Substitutions in a minibinder against an Avibacterium immunity protein

The target is a contact-dependent growth inhibition system immunity protein from Avibacterium.

Target sequence: MILIQKNREFIFISSYIKRGPLAFKDPDQVFNYLPIDISSSELGRLARDKLNKSKWIDDVFIFNKILMSEKVQSSQKNHEKELKTRFGYKTKRAIYQYMDFLVITIDSEEISIEPSHQYGLASYTGVQDKDGEIIEFKYPLDIKDDELGNAINEAFKYCTSIYK

Starting binder sequence: MSDFDPNFLIFDSDDPDSVRQSIAELKAELRRLIDSGDRSPENIGKMNMLRMAIAFLTGHLARLLS

Predicted structure:
């Protein structure tokens, strides 16, 4: 599974390490910030690549060892430091105040894209429709890169935030 | 429903028992580290990561049960 984050300056795709109900950001990520005007075809290609490289760990001892590692302990602080250096953000608020996230998952049958609702500076959840159902968009595994990139761009339009 | 912050994400769990099981596993590891008596910065960092994960899952469990 992956997260795609977007603000006014960049798009970034993160891979996650999962066991059961809990996932955390893969600490071995390269900081490749994408332009917000990236083509749908290139966005879809890169998202698929990250999905294919995402990790599931069934062994509780291996999962806990990685979770407790110094790399994971520092990974979010290192990412925020890189954003401050690269884009001139001065505070955590400047980083996250207008940041949208998508959660993208893949299984044996489909790709699912879920927009997010920001209910705190660094706190997100699913977006509810008028009937209280969580909004998600489902696609076949063989969706083409340009269609996947378009689906990602459309899903961002459903993101909501208490700050907007 | 996915809940997340910059560190953690809850993935595909509407089952309170699955969340309880994950909390129990993390608490068992935290208890083992506490009982070791090792208070080095390295071990404190490990315990803090476990505490953060436990707190995150506990908040989610409370929502599932409300």
């Amino acid at each position: 599974m992956i997260l795609i984050q977007k603000n006014r300056e960049f798009i970034f795709i993160s891979s996650y390490i999962k066991r059961g109900p809990l996932a955390f950001k893969d600490p071995d990520q390269v900081f490749n910030y994408l332009p917000i005007d990236i083509s749908s075809s290139e966005l879809g290609r890169l998202a698929r690549d990250k999905l294919n490289k995402s990790k599931w760990i069934d062994d509780v001892f291996i999962f806990n060892k990685i979770l407790m590692s110094e790399k994971v302990q520092s990974s979010q602080k290192n990412h925020e430091k890189e954003l401050k250096t690269r884009f001139g953000y001065k505070t955590k608020r400047a980083i996250y105040q207008y940041m949208d996230f998508l959660v993208i998952t893949i299984d044996s049958e489909e790709i699912s894209i879920e927009p997010s609702h920001q209910y705190g500076l660094a706190s997100y959840t699913g977006v509810q429709d008028k009937d209280g159902e969580i909004i998600e968009f489902k696609y076949p595994l063989d969706i083409k890169d340009d269609e996947l990139g378009n689906a990602i761009n459309e899903a961002f339009k459903y993101c909501t935030s208490i700050y907007k | 429903m996915s809940d997340f912050d910059p560190n953690f994400l809850i993935f595909d769990s509407d089952d309170p028992d699955s969340v309880r099981q994950s909390i129990a596993e993390l608490k068992a590891e935290l208890r083992r580290l506490i009982d070791s008596g090792d208070r080095s910065p390295e071990n404190i960092g490990k315990m803090n990561m476990l505490r953060m994960a436990i707190a995150f899952l506990t908040g989610h469990l409370a929502r599932l049960l409300s």

All structures and binding changes described here are computed predictions, and none has been checked by experiment.

1. The starting binder is the first working design. A53I enlarges Ala53, which sits in the binder's second helix and only grazes target Leu67. Relative to the working design, this mutant is predicted to bind far worse, and it is dropped. Ile53 packs against target Leu67, but binder Ser2 loses its backbone hydrogen bond to target Gly126, and binder Glu25 leaves target Val60. The branched side chain may push the binder out of position.

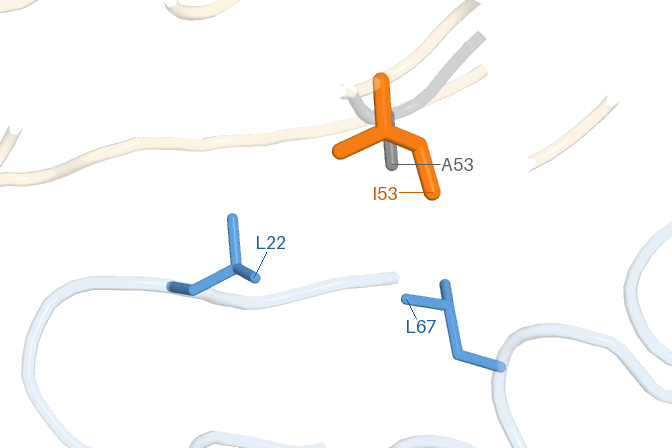
A53I beside target Leu22 and Leu67, with the old side chain gray, the new one orange and target residues blue. The close-ups each come from a single predicted structure, whose polar contacts are dashed; the description keeps to bonds found in a majority of the models.

2. P6L replaces a binder loop proline that rests on target Tyr96 and Ala122. After this substitution, the binder is expected to bind much more loosely, so Pro6 stays. Leu6 finds no lasting partner. Although binder Leu26 gains target Leu22, the binder's N-terminal segment loses contacts with target Val103, Gly126 and Ile134. Proline's rigid ring probably helps position that segment.

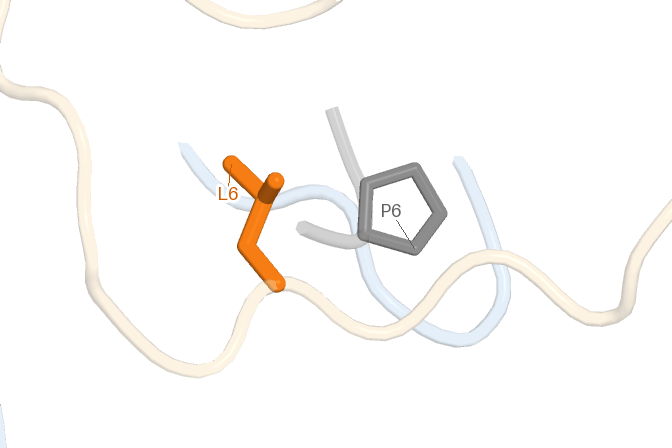
P6L, with the old binder laid onto the new pose and no target residue near enough to draw.

3. L9H and I10T alter the binder's second strand, where Leu9 brushes target Leu22 and Ala23, and Ile10 brushes target Pro21. L50F alters a second-helix residue lying against target Met68. The takeaway is that predicted binding deteriorates sharply, and the mutant is discarded. No reliable bound arrangement emerges. Making two hydrophobic strand residues polar could be responsible, as could the bulkier helix residue.

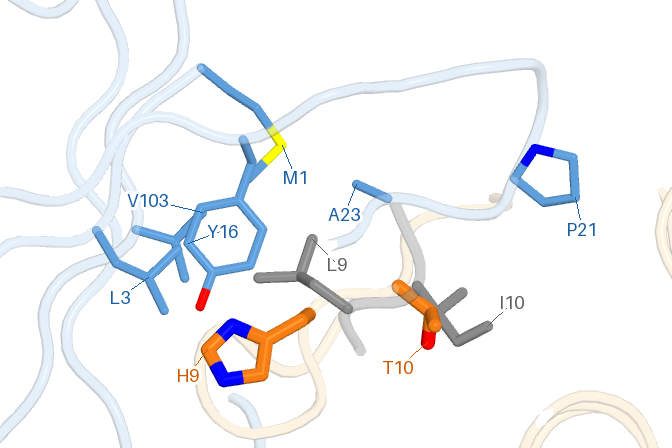
L9H and I10T laid onto the earlier design's pose, with target Met1, Leu3, Tyr16, Pro21, Ala23 and Val103.

4. P6S removes the proline touching target Tyr96 and Ala122, while F11I in the second strand and S18R in the first helix change residues that skim target Pro21. Compared with the working design, the mutant is predicted to bind far worse and is set aside. Its placement is too uncertain to assign contacts. Losing Pro6 again is a plausible cause, but the other substitutions may contribute.

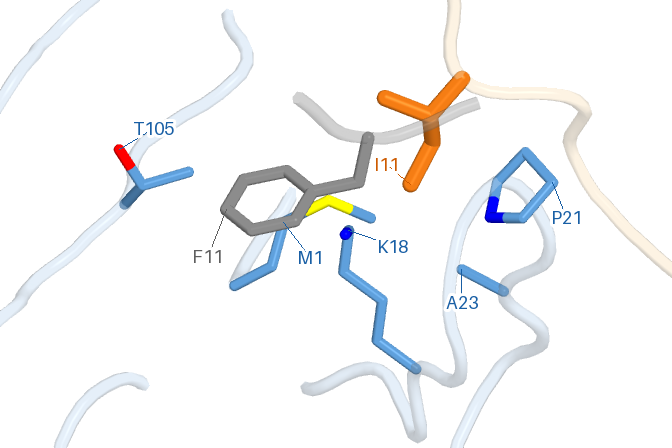
F11I with target Met1, Lys18, Pro21, Ala23 and Thr105.

5. G45H adds a side chain in the second helix, where Gly45 scarcely reaches target Gln73. After G45H, the binder is expected to bind about as before, and glycine is retained. His45 hydrogen-bonds to target Gln73 and the Met68 backbone, and lies against target Glu70. Contacts shift elsewhere, with packing lost at target Ala122 and Val60, so gains and losses may cancel.

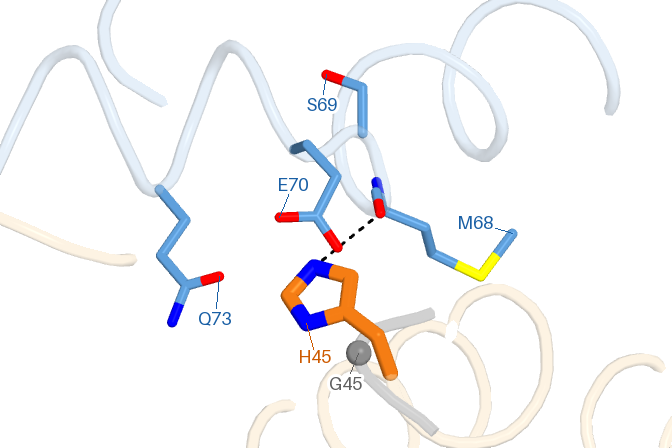
G45H with target Met68, Ser69, Glu70 and Gln73.

6. D3E lengthens a first-strand residue hydrogen-bonded to target Thr125. E25W replaces a first-helix glutamate that forms a salt bridge with target Arg19 and touches target Val60, and K46H replaces a second-helix lysine lying on target Met68. The upshot is that computed binding deteriorates greatly, so none is kept. The complex cannot be modelled with confidence. Trading a salt bridge for a bulky ring is one possible cause.

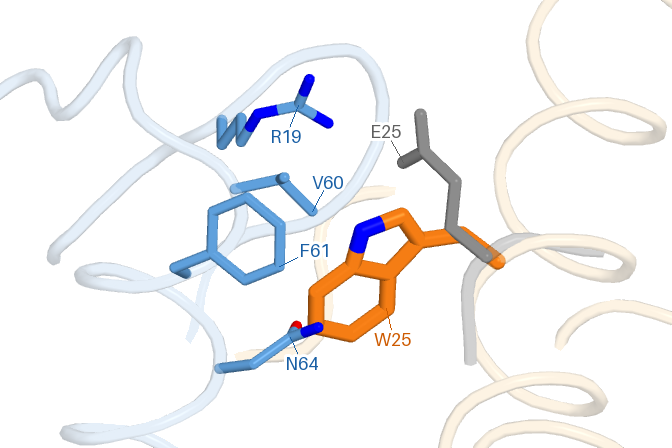
E25W laid onto the earlier design's pose, with target Arg19, Val60, Phe61 and Asn64.

7. L9Y, V19M and E25A come together. Binder Leu9 grazes target Leu22 and Ala23, first-helix Val19 grazes target Pro21, and Glu25 pairs with target Arg19. Against the working design, this mutant is predicted to bind far worse and is dropped. Tyr9 packs against target Leu22 and Leu67, and Met19 against target Pro21. The salt bridge disappears, however, as does binder Ser2's backbone bond to target Gly126. The added packing may not repay those losses.

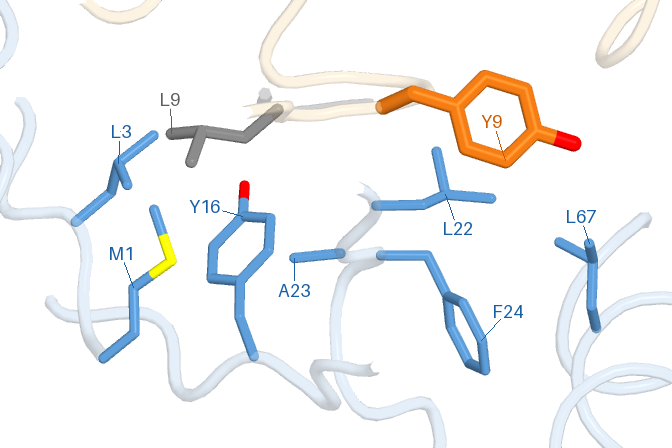
L9Y with target Met1, Leu3, Tyr16, Leu22, Ala23, Phe24 and Leu67.

8. D3L removes the aspartate bonded to target Thr125, L9R puts a charge near target Leu22 and Ala23, and L33G strips a first-helix side chain that just reaches target Met68. After these substitutions, the binder is expected to bind much more loosely, and the working design stands. There is no dependable structure to interpret. Arginine may suit the hydrophobic surroundings poorly, and glycine tends to destabilize helices.

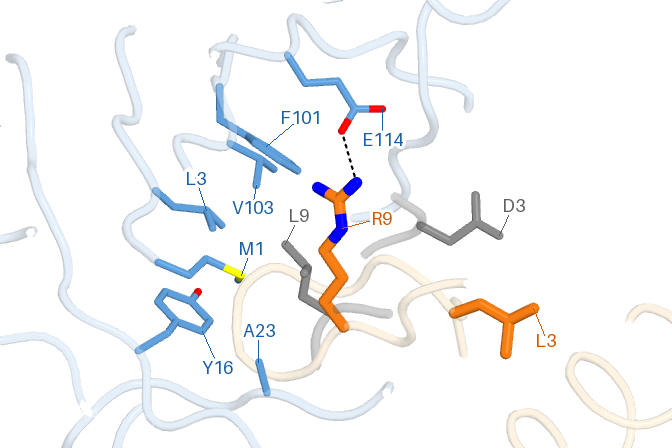
L9R and D3L with target Met1, Leu3, Tyr16, Ala23, Phe101, Val103 and Glu114.

9. F4I changes the first-strand phenylalanine that nestles among target Leu3, Phe101, Val103, Ser116 and Tyr124. Here the takeaway is that predicted binding improves, and this mutant becomes the working design. Ile4 keeps all that packing except with target Ser116, and preserves the backbone hydrogen bond to target Tyr124. No added contact explains the gain. A β-branched residue favors strand geometry, and the smaller side chain may fit the pocket more comfortably.

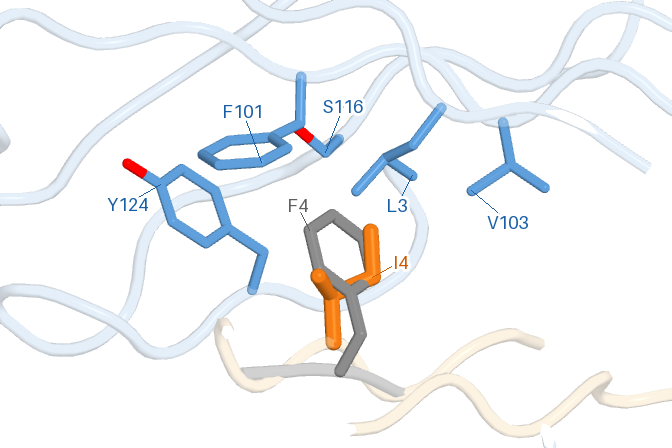
F4I with target Leu3, Phe101, Val103, Ser116 and Tyr124.

10. L9Y, K46R and M49R are added to the F4I design. In that model, binder Leu9 contacts target Met1, Tyr16, Ala23 and Val103, while second-helix Lys46 touches target Met68 and Met49 touches target Leu67 and Gln73. Relative to the working design, the mutant is predicted to bind far worse and is rejected. Arg46 stays on target Met68, and Arg49 hydrogen-bonds to target Met68, Ser69 and Gln73. Tyr9 moves to target Leu22, Phe24 and Leu67, giving up the backbone bond to target Ala23. Disturbed strand pairing may outweigh the new bonds.

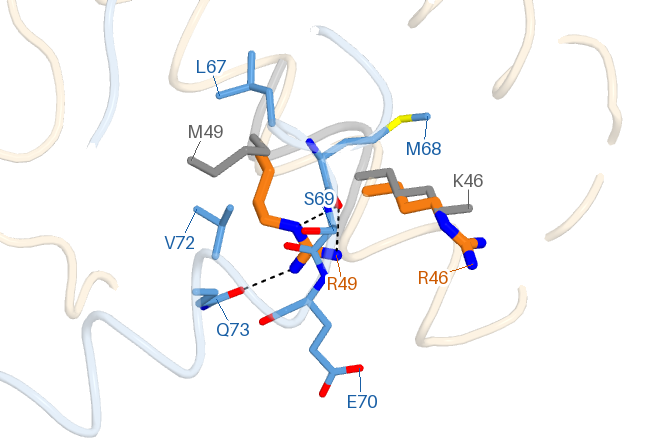
M49R and K46R with target Leu67, Met68, Ser69, Glu70, Val72 and Gln73.

11. F8G removes a second-strand ring that lies against target Leu22, Phe24 and Leu67. After F8G, the binder is expected to bind much as before, so the working design is unchanged. The Gly8 backbone hydrogen-bonds to target Tyr16, binder Leu9 takes up target Phe24, and binder Asp12 forms a salt bridge with target Lys18. These adjustments seem to compensate for the missing ring.

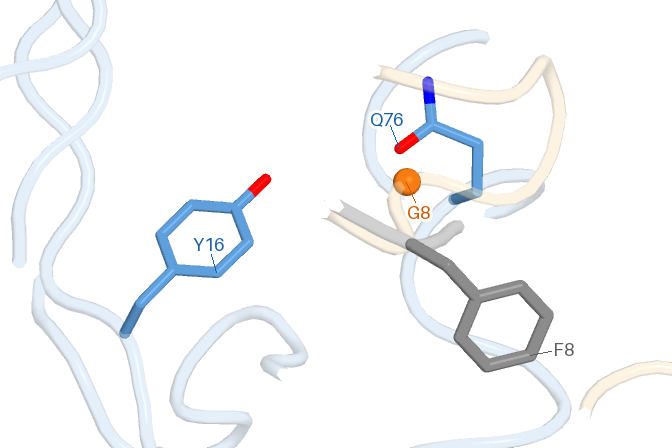
F8G with target Tyr16 and Gln76, the old binder laid onto the new pose.

12. D3W, D14L and L50I are combined. Binder Asp3 now only skims target Tyr119, Tyr124 and Thr125, loop residue Asp14 has no stable partner, and Leu50 rests on target Met68. The result is that computed binding deteriorates severely, and all three are discarded. With no trustworthy model of the complex, contacts cannot explain the loss or assign it to one substitution.

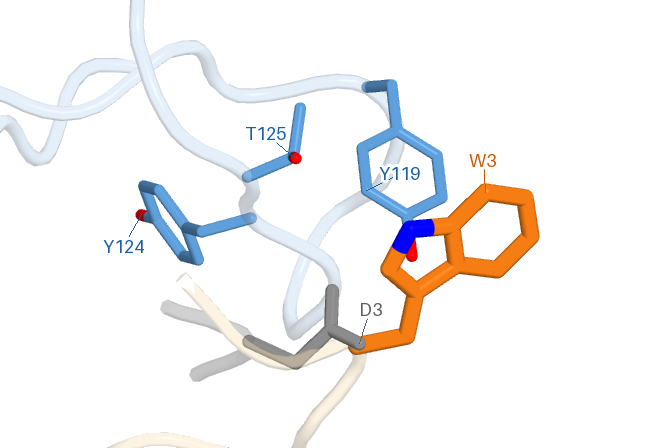
D3W with target Tyr119, Tyr124 and Thr125.

13. F8G returns alongside F11A and S18E. Binder Phe8 covers target Leu22, Phe24 and Leu67, Phe11 covers target Met1, Val103 and Thr105, and Ser18 grazes target Pro21. Compared with the working design, this mutant is predicted to bind better, and all three substitutions are carried forward with F4I. The contacts gained with F8G alone reappear. Ala11 merely brushes target Pro21, Glu18 packs against target Gly20 and Pro21, and binder Phe56 gains target Leu22, though Ile4 loses target Leu3. Since F8G alone is neutral, the gain appears to need F11A, S18E or both, perhaps because the strand settles more easily.

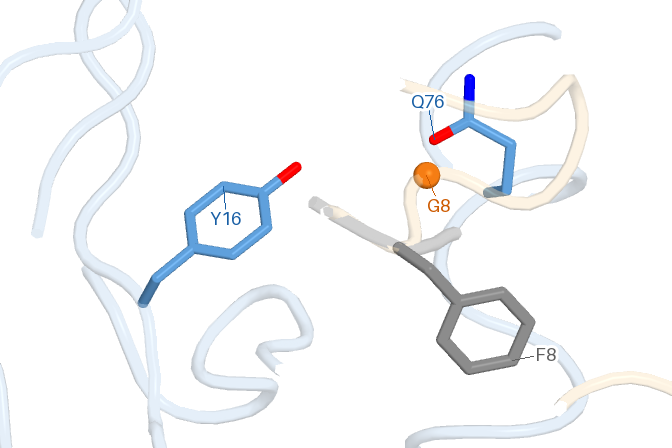
F8G near target Tyr16 and Gln76, with the old binder superimposed on the new pose.

14. M1Y changes the binder's terminal residue on target Ile134, N7T a loop residue grazing target Gln76, and L57V a second-helix residue on target Leu22. After these substitutions, the binder is expected to bind about as before, and they are not adopted. Each new side chain keeps the old partner, while binder Leu26 replaces binder Phe56 against target Leu22. These positions appear tolerant.

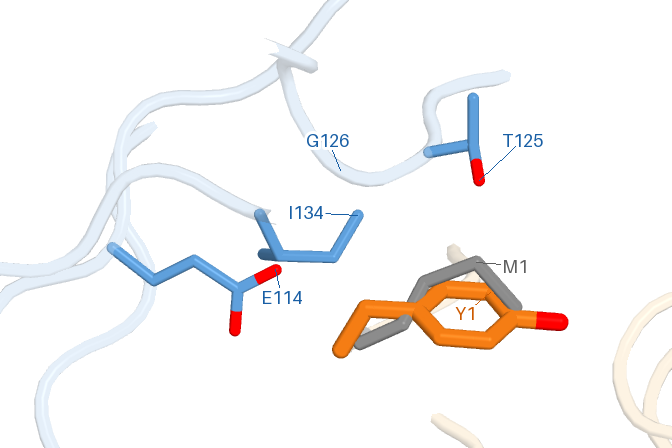
M1Y with target Glu114, Thr125, Gly126 and Ile134.

15. A11W places a large ring in the second strand, where Ala11 lightly touches target Pro21. The takeaway for A11W is that predicted binding deteriorates, so alanine stays. Trp11 packs against target Pro21 and Leu22, but binder Glu18 loses target Gly20, binder Val19 loses target Pro21, and binder Ser2 loses its backbone bond to target Gly126. The ring probably crowds its neighbors off this target loop.

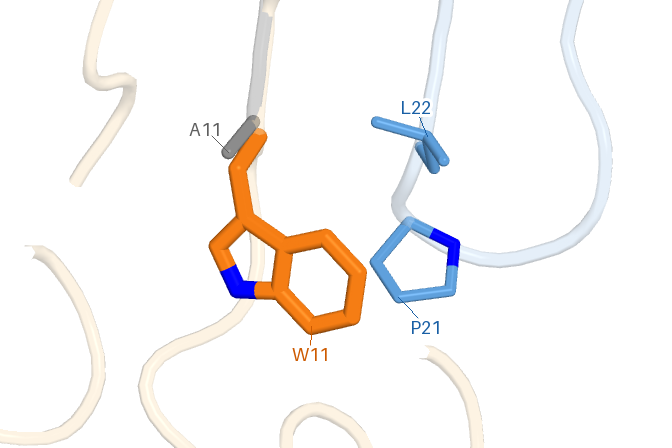
A11W with target Pro21 and Leu22.

16. D5T alters a first-strand residue skimming target Ala122. In the second helix, M52E alters a residue with no persistent contact, and F56V one that lies on target Leu22. Relative to the working design, the mutant is predicted to bind about the same and is not kept. Thr5 and Glu52 remain peripheral, and Val56 hardly reaches target Leu22, suggesting that the ring at position 56 contributes little.

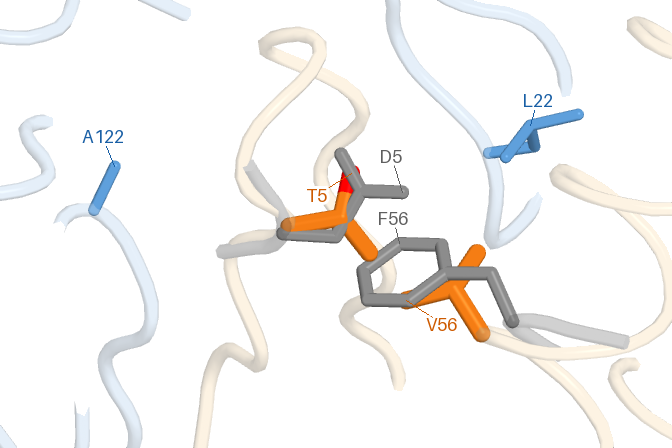
F56V and D5T with target Leu22 and Ala122.

17. K46E reverses the charge of the second-helix lysine resting on target Met68. After K46E, the binder is expected to bind roughly as before, and Lys46 remains. Glu46 still lies against target Met68, now joined by binder Met49. This contact probably depends on the side chain's hydrocarbon stem more than its charged tip.

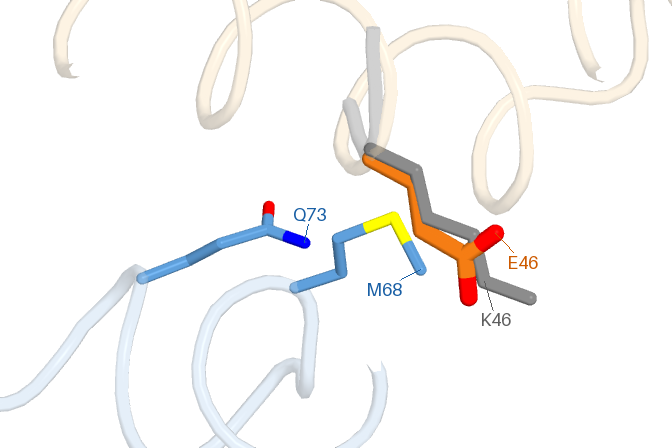
K46E with target Met68 and Gln73.

18. D3L, N7S and G8L come together. Binder Asp3 hydrogen-bonds to target Thr125, Asn7 grazes target Gln76, and the Gly8 backbone bonds to target Tyr16. On balance, computed binding holds steady, and the working design is retained. Binder Leu3 packs against target Tyr119, and Ser7 stays marginal. Leu8 meets target Phe24, Val72 and Gln76 and pairs its backbone with target Lys25. These and other gains may be offset by the lost hydrogen bonds and reduced packing at target Gly20, Leu67 and Val103.

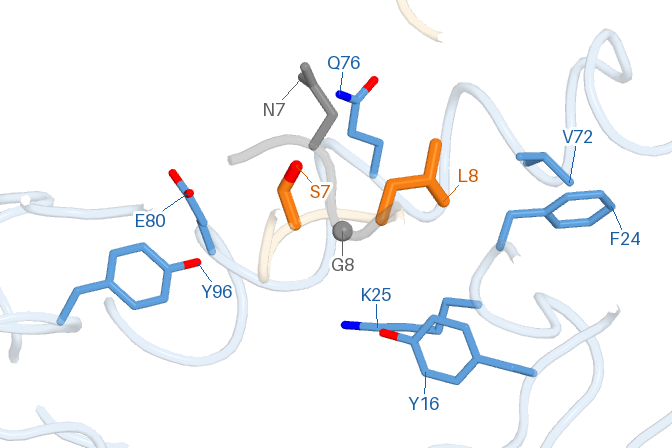
G8L and N7S with target Tyr16, Phe24, Lys25, Val72, Gln76, Glu80 and Tyr96.

19. L26V shortens a first-helix residue that brushes target Leu22, Asn64 and Leu67, while K46Q and L57M change residues lying on target Met68 and Leu22, respectively. Against the working design, the mutant is predicted to bind about the same and is not adopted. Val26 remains peripheral, Gln46 keeps target Met68, and Met57 spans target Pro21 and Leu22. Nearby packing seems to be redistributed without net benefit.

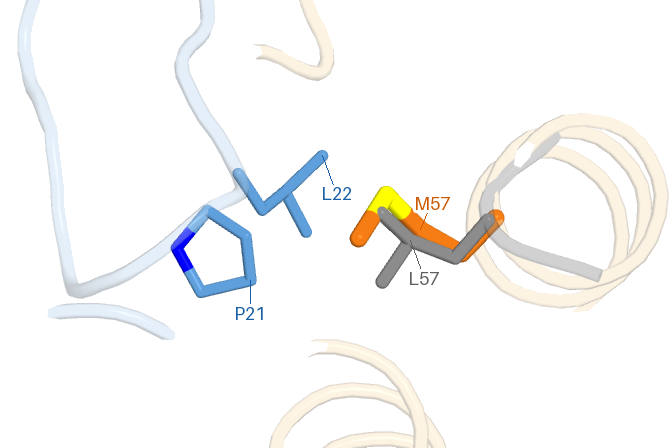
L57M with target Pro21 and Leu22.

The best design overall is mutant 13, which carries F4I, F8G, F11A and S18E. It is predicted to bind far better than the starting binder, and its interface is modelled with confidence.

Final binder sequence: MSDIDPNGLIADSDDPDEVRQSIAELKAELRRLIDSGDRSPENIGKMNMLRMAIAFLTGHLARLLS

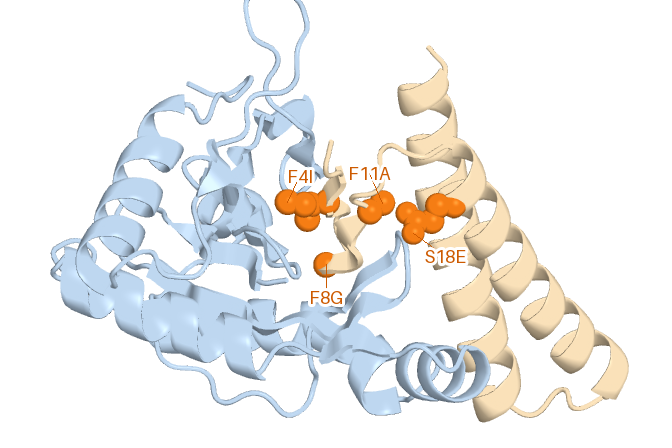
The whole final complex, with the target pale blue, the binder pale orange and side chains that differ from the start as orange spheres.

The predictions favor a binder that pairs its backbone with the target in two places. In the first, binder Ser2 and Ile4 bond to target Gly126 and Tyr124, and isoleucine is preferred to phenylalanine against target Phe101, Val103 and Tyr124. In the second, binder Ile10 and Asp12 bond to target Ala23 and Pro21. Hydrophobic Ile10 also covers target Met1, Leu3 and Tyr16, Leu9 covers target Phe24, and acidic Asp12 pairs with target Lys18. Near target Gly20 and Pro21, the favored combination has a small residue at binder position 11 and glutamate at 18, with glycine at 8.

The binder's helices supply the salt bridge from Glu25 to target Arg19 and hydrocarbon packing over target Leu22, Leu67 and Met68. Binder position 46 accepts lysine, glutamate or glutamine, and positions 56 and 57 tolerate other hydrophobic side chains.

The predictions disfavor isoleucine at binder position 53, tryptophan at 11 and leucine in place of Pro6. Replacing binder Leu9, Glu25 or Leu50 also looks risky, although that evidence comes only from combined substitutions. Across the series, extra contacts alone do not ensure better predicted binding, especially when a larger side chain gains them at the expense of backbone pairing.